# Nanobody mutations against a Fusobacterium virulence factor

The starting design is a 117-residue nanobody that rests its CDR3 and the adjoining framework against a group of helices and loops on a Fusobacterium virulence factor.

Target, possibly a single domain of the protein: MNKLVFKSKDNEMIFHPGYLIKNIMDEEGKDTKGMVQLLGLTEKEITALINAEISITDDMIDRIVKNYGTSKELWKNFQNKYDLKIKELKENPIIFSFERENEISSDIANNILNTVSERLVIA

Starting nanobody: QLQLVESGGGLVQAGGSLRLSCTASGSAHDMGWFRQGPGKEREFVASIDLSGGSTYYVDSVKGRFTISRDNAKNTLYLQMNSLKSEDTAVYYCAALTREYTVVWDHWGKGTRVTVSS

Structure prediction before any mutation:
Amino acid sequence: MNKLVFKSKDNEMIFHPGYLIKNIMDEEGKDTKGMVQLLGLTEKEITALINAEISITDDMIDRIVKNYGTSKELWKNFQNKYDLKIKELKENPIIFSFERENEISSDIANNILNTVSERLVIA
Amino acid sequence: QLQLVESGGGLVQAGGSLRLSCTASGSAHDMGWFRQGPGKEREFVASIDLSGGSTYYVDSVKGRFTISRDNAKNTLYLQMNSLKSEDTAVYYCAALTREYTVVWDHWGKGTRVTVSS
Repeated sequence: MNKLVFKSKDNEMIFHPGYLIKNIMDEEGKDTKGMVQLLGLTEKEITALINAEISITDDMIDRIVKNYGTSKELWKNFQNKYDLKIKELKENPIIFSFERENEISSDIANNILNTVSERLVIA
Repeated sequence: QLQLVESGGGLVQAGGSLRLSCTASGSAHDMGWFRQGPGKEREFVASIDLSGGSTYYVDSVKGRFTISRDNAKNTLYLQMNSLKSEDTAVYYCAALTREYTVVWDHWGKGTRVTVSS
């Protein structure tokens, strides 16, 4: 089971790194082909990531950082949180069924993500 | 509401140095510098994480530019040495402020750097 976004039983949102790539695509106004040069990834890699078909690797992160400049730790942390959540869901069939039925659209997830992320900045 | 204000741009001869500063109105996670040269798309230059322990550079500036930050002053710096005419650009300060994204979501208005031959 490969989903971009999960809502946990305690209402925490967990995002696959491919969702973050979609956020960059929306901000930059680019499709997958336009993102190849921006991120230093192949179109096949971008397509697989935005569909949550593969995990983001250290090599992919290195290429993104070199071309786009975000820190390695941000990407690694998102992949680690996602992997832990998938493991929890597979080990608990009741929660797995619930969250599978509560998959949300990327538009709703973007709205929630943007609302929560303002709490990171301390003015 | 986070505001970023760049300073330190100017006219300099090739081989010279400039130091750019960017003062933020509050704290941010990652900060970085981007630039846009005449007739070019904006490109990444350098970035630094919150702790200052991780820095990243585009290959064309490695060994010549140094990014640093002073979190007590909410200030980001770019020391630019051995400047070349291709470094001519408007330099933008950028910040990543959102917890659940990797999008550079706050930008300054830029400071102009012109490198004459």

All structures and binding outcomes here are predictions, unsupported by experimental measurement. Residues are numbered sequentially along each chain, not by an antibody scheme.

In CDR3, Val102 sits among target Leu20, Ile24, Thr70, Leu74 and Trp75, while Val103 lies against target Asn23, Ile24 and Glu27. Nanobody Phe44, Ser47 and Trp104 meet the target loop around Tyr68 and Gly69, and Tyr56 rests on target Val65 and Lys72. Nanobody Arg42 and Asp59 form salt bridges with target Glu28 and Lys66, respectively. Nanobody Ser27 and residues 97–100 reach the target's C-terminal segment.

Each mutant is built on and compared with the template, meaning the best design so far.

## p.Leu96Ile + p.Thr101Ser

The CDR3 mutant p.Leu96Ile + p.Thr101Ser scores far above the starting design and becomes the template. Position 96 only grazes target Thr70 with either side chain, and position 101 trades a faint contact with target Asn23 for one with Leu74. These contacts do not explain so large a gain, and neither mutation can be credited alone.

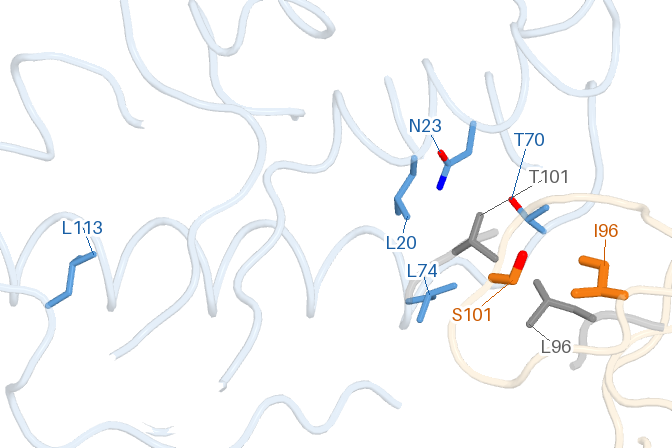
Close-up of p.Leu96Ile + p.Thr101Ser, with old side chains in gray, new ones in orange, and target residues including Asn23, Thr70 and Leu74 in blue. These views use one predicted model apiece and draw its polar contacts as dashes; only those that persist from model to model count as bonds in the text.

## p.Ser47Asn

The predicted effect of p.Ser47Asn, at the start of CDR2, is negative. Serine lies against target Gly69 and hydrogen-bonds to its backbone. Asparagine keeps the contact but bonds to the backbone of target Thr70 instead. A larger side chain may fit less comfortably this close to the loop, and the template keeps Ser47.

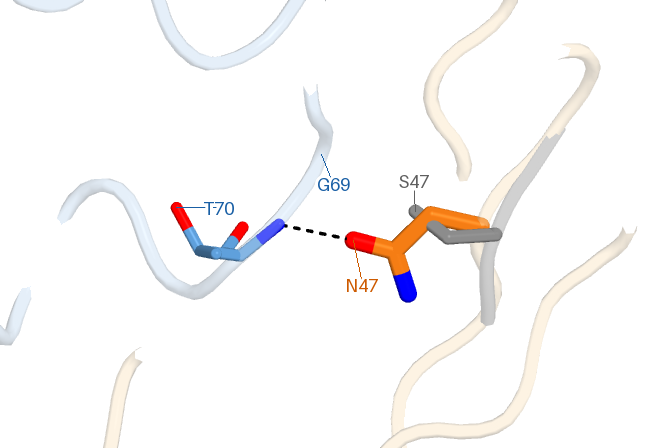
The p.Ser47Asn site beside target Gly69 and Thr70.

## p.Tyr56Lys + p.Tyr100Met

Together, p.Tyr56Lys + p.Tyr100Met are expected to reduce affinity greatly. In the template, Tyr56, on the strand leaving CDR2, lies against target Val65 and Lys72 and hydrogen-bonds to the latter's backbone, while Tyr100 in CDR3 contacts target Leu74. The mutant cannot be placed reliably on the target. Flexible chains may be poor substitutes for these rings, but the two effects cannot be separated.

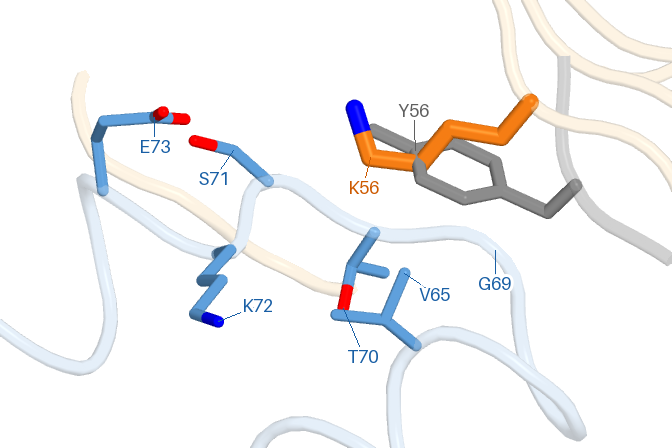
The p.Tyr56Lys site, with target Val65 and the stretch from Gly69 to Glu73.

## p.Tyr56Met + p.Tyr100Leu

The mutant p.Tyr56Met + p.Tyr100Leu scores far below the template. Both replacements are hydrophobic, but neither offers a flat ring or a hydroxyl. No dependable binding arrangement emerges, so the new contacts are unknown. Hydrophobicity alone seems insufficient at one or both sites, and both tyrosines stay.

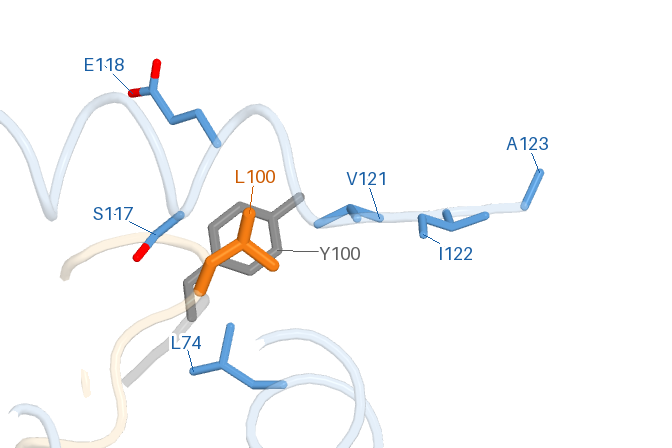
The p.Tyr100Leu site, with target Leu74, Ser117, Glu118 and Val121.

## p.Glu99Pro + p.Val103Ile

The CDR3 pair p.Glu99Pro + p.Val103Ile is predicted to be beneficial, and both mutations enter the template. Position 99 has no consistent target partner before or after. Ile103 meets the same target residues as valine, Asn23, Ile24 and Glu27, and its extra carbon may cover that helix more fully. Elsewhere, Ile96 settles against target Thr70, while Ser47 loses its contact and hydrogen bond with target Gly69. This mutant alone does not show which mutation helps.

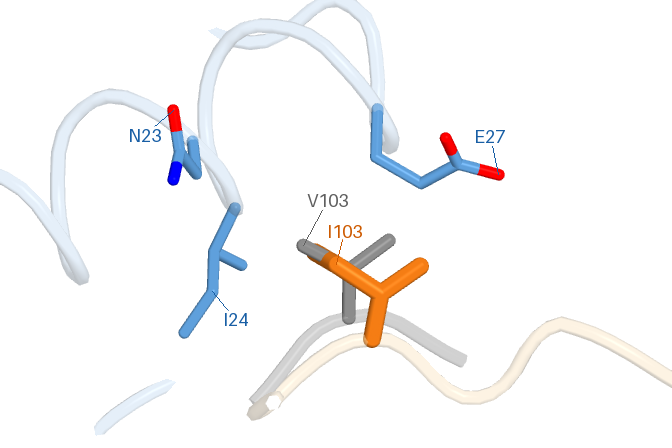
The p.Val103Ile site against target Asn23, Ile24 and Glu27.

## p.Tyr56Trp

For p.Tyr56Trp, the predicted effect is strongly negative. Tryptophan still reaches target Val65 but loses both the contact and the backbone hydrogen bond with target Lys72, and Ile96 leaves target Thr70. New contacts, including nanobody Phe34 against target Tyr68, do not compensate. The larger ring apparently cannot reproduce the geometry of tyrosine, which is retained.

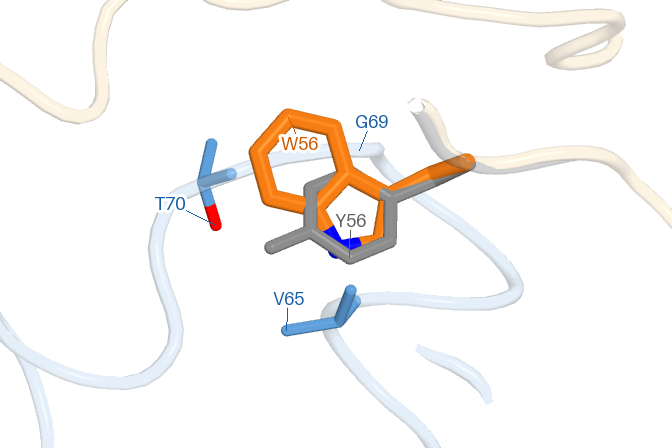
The p.Tyr56Trp site near target Val65, Gly69 and Thr70, with the template overlaid on the mutant's pose.

## p.Ser47Arg + p.Tyr56Arg

Introducing p.Ser47Arg + p.Tyr56Arg is predicted to be highly deleterious. Arg47 hydrogen-bonds to the backbone of target Gly69, which serine only skims in this template, but Arg56 keeps only target Val65. Nanobody Phe44 and Asp59 also lose their packing against target Lys66. Added positive charge may be unwelcome near target Lys66 and Lys72, and neither arginine is kept.

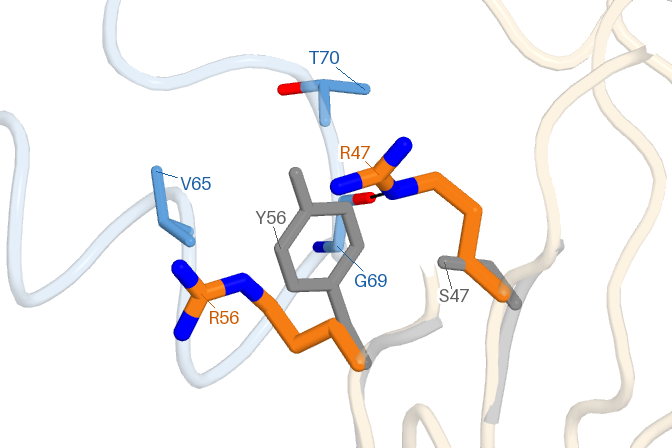
The p.Ser47Arg + p.Tyr56Arg sites near target Val65, Gly69 and Thr70, with the template overlaid on the mutant's pose.

## p.Asp30Asn

In CDR1, p.Asp30Asn is expected to enhance affinity, and it joins the template. Aspartate makes only marginal contact with target Thr70 and Ser71, whereas asparagine hydrogen-bonds to the Thr70 backbone. A plausible reason is that an amide can donate a hydrogen bond to a backbone carbonyl, which a carboxylate cannot. Nanobody Asp49 also gains a hydrogen bond to target Ser71, and Phe34 comes to rest on target Tyr68.

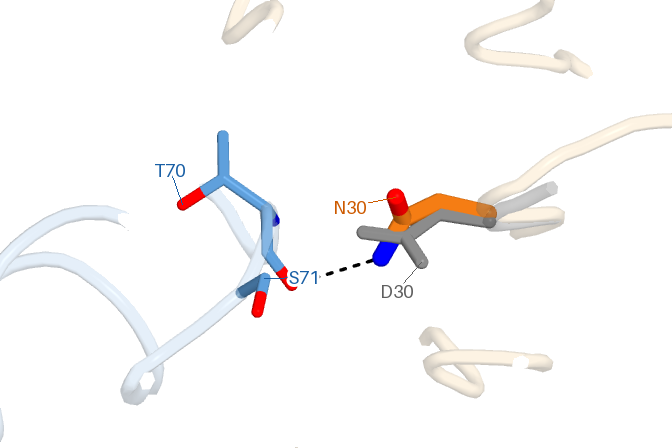
The p.Asp30Asn site beside target Thr70 and Ser71, with the preceding template overlaid on the mutant's pose.

## p.Tyr100Ser

With p.Tyr100Ser, the design scores far below the template. Tyrosine spans target Leu74 and Val121, linking a helix to the C-terminal tail. Serine reaches neither and contacts target Phe78 instead. This single mutation isolates the cost of replacing Tyr100, probably because so short a side chain buries much less nonpolar surface.

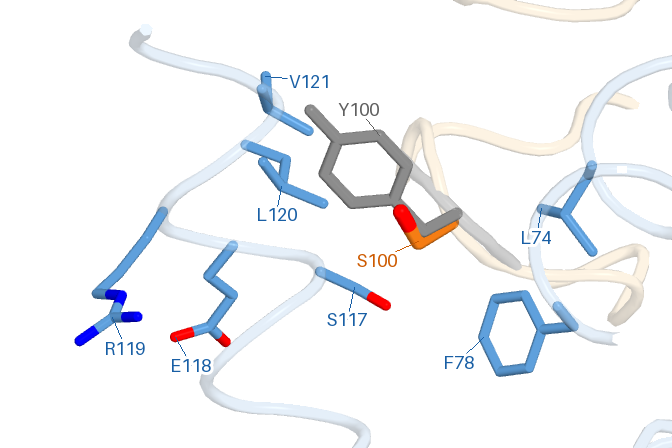
The p.Tyr100Ser site, with target Leu74, Phe78 and Ser117 through Val121.

## p.Ile96Leu + p.Trp104Ile

The combination p.Ile96Leu + p.Trp104Ile has a large negative predicted effect. In the template, Ile96 leans on target Thr70, and Trp104 lies against target Tyr68 while hydrogen-bonding to its backbone. The mutant's placement is too uncertain to read contacts from. Isoleucine lacks the broad ring and NH donor of tryptophan, which may matter, although the reversion at 96 could also contribute.

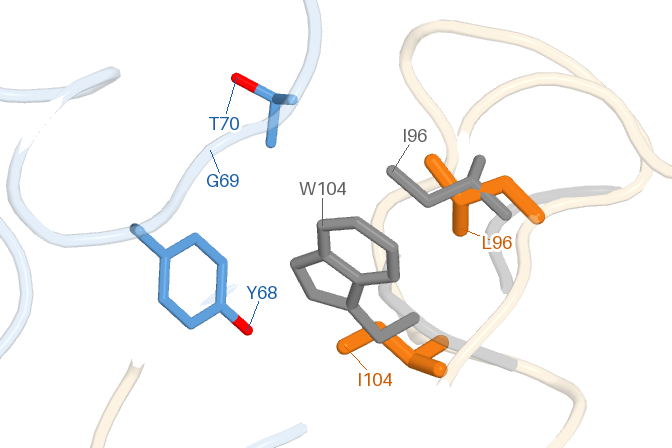
The p.Ile96Leu + p.Trp104Ile sites near target Tyr68, Gly69 and Thr70, with the mutant overlaid on the template's pose.

## p.Tyr100Thr + p.Val102Ala

The mutant p.Tyr100Thr + p.Val102Ala is expected to reduce affinity sharply. Thr100 contacts target Phe78 in place of Leu74 and Val121. Val102 nestles among target Leu20, Ile24, Thr70 and Trp75, but alanine reaches only Ile24. The nanobody shifts, losing the hydrogen bonds from its Asn30 and Asp49 and the contact from its Phe34. Both smaller side chains probably leave hydrophobic surface uncovered, though their shares of the loss are unknown.

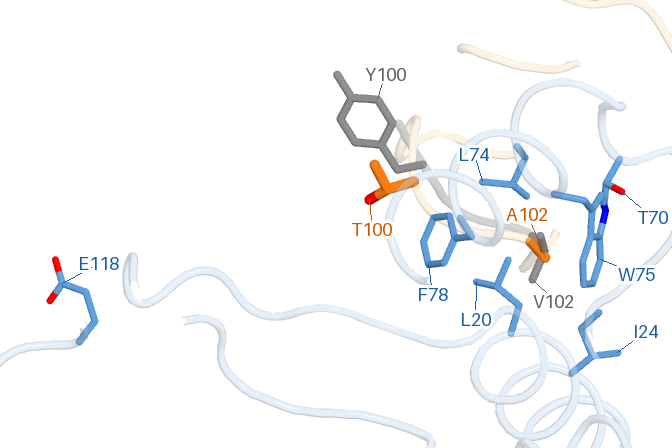
The p.Tyr100Thr + p.Val102Ala sites among target Leu20, Ile24, Leu74, Trp75 and Phe78.

## p.Ser47Thr + p.Tyr100Ser

Pairing p.Ser47Thr + p.Tyr100Ser is predicted to be strongly deleterious. Thr47 sits against target Gly69, while Ser100 again exchanges target Leu74 and Val121 for Phe78. Nanobody Tyr56 loses its hydrogen bond to target Lys72, and Phe34 leaves target Tyr68. Serine at 100 is already costly alone, and threonine at 47 does not rescue it.

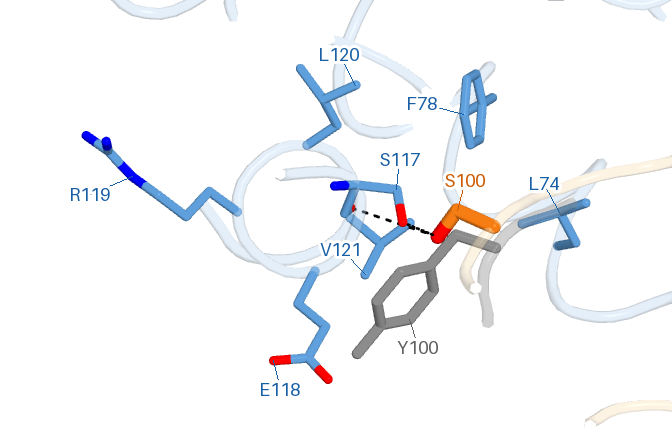
The p.Tyr100Ser site in the double mutant, with target Leu74, Phe78 and Val121.

## p.Pro99Glu

The reversion p.Pro99Glu is predicted to be roughly neutral, so the template keeps proline. Neither residue makes lasting contact with the target. Nanobody Tyr100 loses its contact with target Leu74 at no evident cost, so that contact alone is unlikely to explain the tyrosine's value. The result also suggests that Ile103 supplies the gain from p.Glu99Pro + p.Val103Ile, although the background here differs by Asn30.

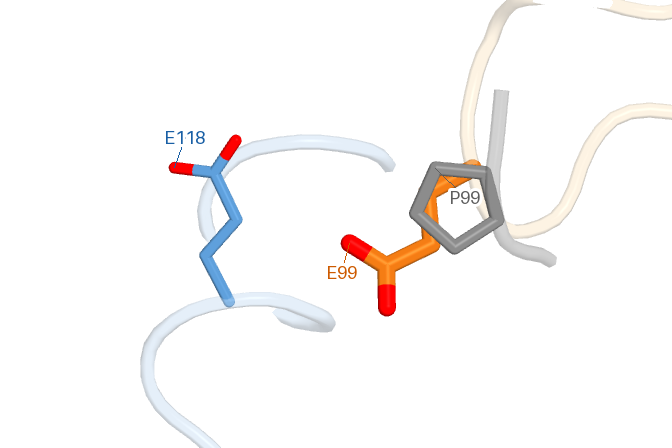
The p.Pro99Glu site, with target Glu118.

## p.Ile96Leu + p.Tyr100Val

A design carrying p.Ile96Leu + p.Tyr100Val scores far below the template. It alters the residue beside target Thr70 and removes the ring spanning target Leu74 and Val121, and the resulting model gives no trustworthy interface. Valine may simply be too short, in line with serine and threonine at 100, but a contribution from Leu96 cannot be excluded.

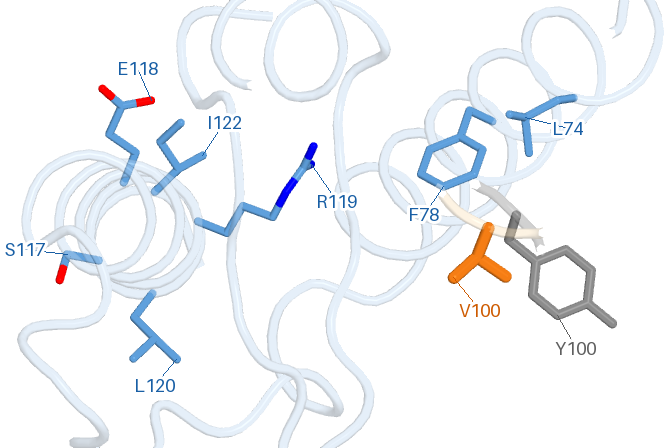
The p.Tyr100Val site, with target Leu74, Phe78 and Ser117 through Leu120.

## p.Tyr56Val

The predicted effect of p.Tyr56Val is large and negative. Valine preserves the contact with target Val65 but neither touches nor hydrogen-bonds to target Lys72. Nanobody Asn30, Asp49 and Ile96 also lose their hold on target Thr70 and Ser71, suggesting that tyrosine helps seat the wider interface.

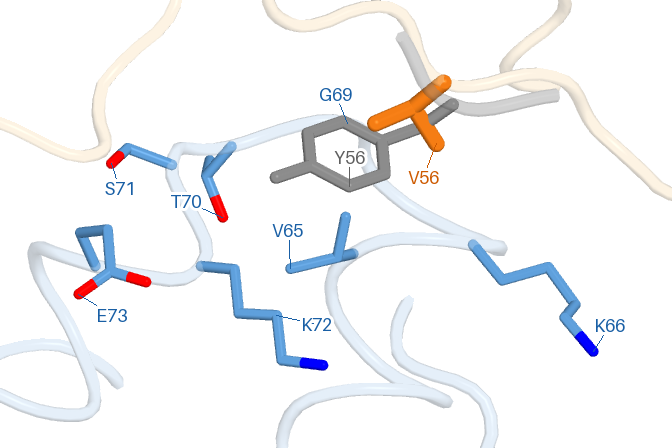
The p.Tyr56Val site, with target Val65, Lys66 and Gly69 through Glu73.

## p.Tyr56Phe

The mutation p.Tyr56Phe is expected to reduce affinity greatly. Only the hydroxyl is removed, yet the ring keeps just target Val65, losing both the contact and the backbone hydrogen bond with target Lys72. The interactions of nanobody Asn30, Asp49 and Ile96 disappear as they do with valine. This is the most direct sign that the hydroxyl anchors Tyr56, which remains in the template.

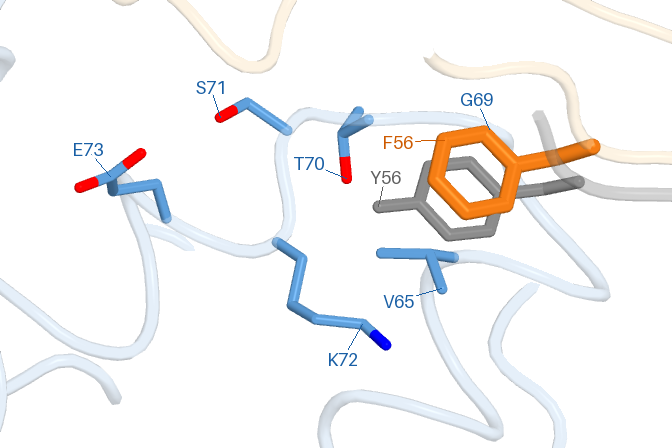
The p.Tyr56Phe site, with target Val65, Thr70, Ser71 and Lys72.

## p.Trp104Phe

On its own, p.Trp104Phe is predicted to be severely deleterious. Tryptophan both covers target Tyr68 and hydrogen-bonds to its backbone, whereas the mutant finds no convincing position on the target. Phenylalanine is aromatic but smaller and has no side-chain donor, so the loss could reflect reduced surface, the missing bond or both.

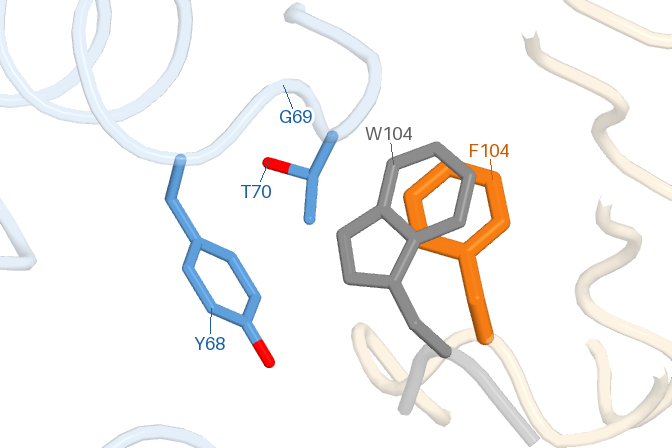
The p.Trp104Phe site beside target Tyr68, Gly69 and Thr70.

## p.Pro99Lys + p.Trp104Phe

The mutant p.Pro99Lys + p.Trp104Phe scores far below the template and is not carried forward. Its binding mode is again unresolved. Pro99 has no regular target contact to lose, and phenylalanine at 104 is damaging alone, so disruption at target Tyr68 is the likelier cause. Lysine at 99 does not offset it.

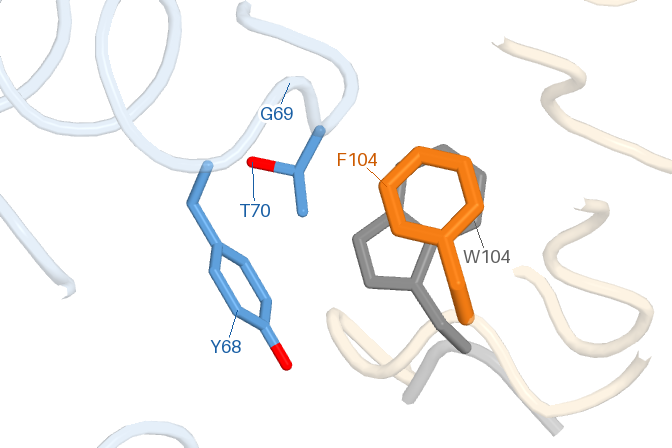
The p.Trp104Phe site in the double mutant, with target Tyr68, Gly69 and Thr70.

## p.Asp30Asn + p.Leu96Ile + p.Glu99Pro + p.Thr101Ser + p.Val103Ile

The best design overall carries these five mutations. It scores far above the starting nanobody, and its interface is predicted with confidence.

Final nanobody: QLQLVESGGGLVQAGGSLRLSCTASGSAHNMGWFRQGPGKEREFVASIDLSGGSTYYVDSVKGRFTISRDNAKNTLYLQMNSLKSEDTAVYYCAAITRPYSVIWDHWGKGTRVTVSS

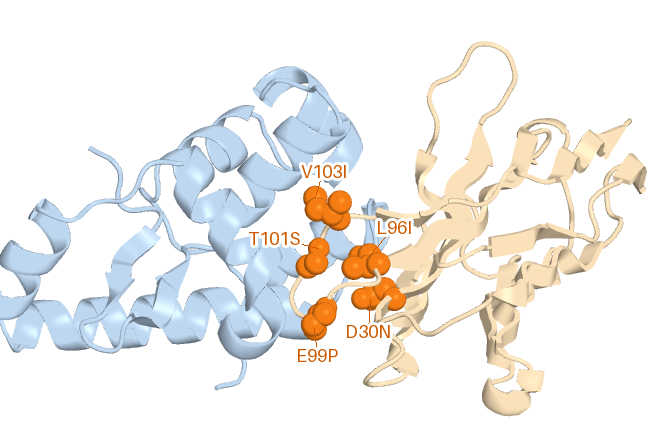
The whole final complex, with the target in pale blue, the nanobody in pale orange and side chains that differ from the start as orange spheres.

## What this target wants from a binder

The predictions favor a binder that surrounds the target's Tyr68–Ser71 loop and hydrogen-bonds to the backbone in and beside it. That means tyrosine at 56 for target Lys72, tryptophan at 104 for target Tyr68, and asparagine rather than aspartate at 30 for target Thr70. Nanobody Phe34, Phe44 and Asp49 add contacts around this loop, while its Glu41 and Asp59 pair with target Lys30 and Lys66.

In CDR3, the models favor tyrosine at 100 to reach target Leu74 and Val121, valine at 102 in the hydrophobic patch around target Leu20, Ile24 and Trp75, and probably isoleucine at 103 along the target helix bearing Asn23 and Glu27. The evidence for Val102 comes only from its contacts and a double mutant, and nanobody Ile96 and Ser101 are supported only as a pair. Position 99 accepts proline or glutamate about equally.

The predictions argue against shrinking nanobody Tyr100, against placing asparagine at 47, and against replacing Tyr56 or Trp104, even with another aromatic residue. At those two positions, the target appears to need both a ring and a well-placed hydrogen-bond donor.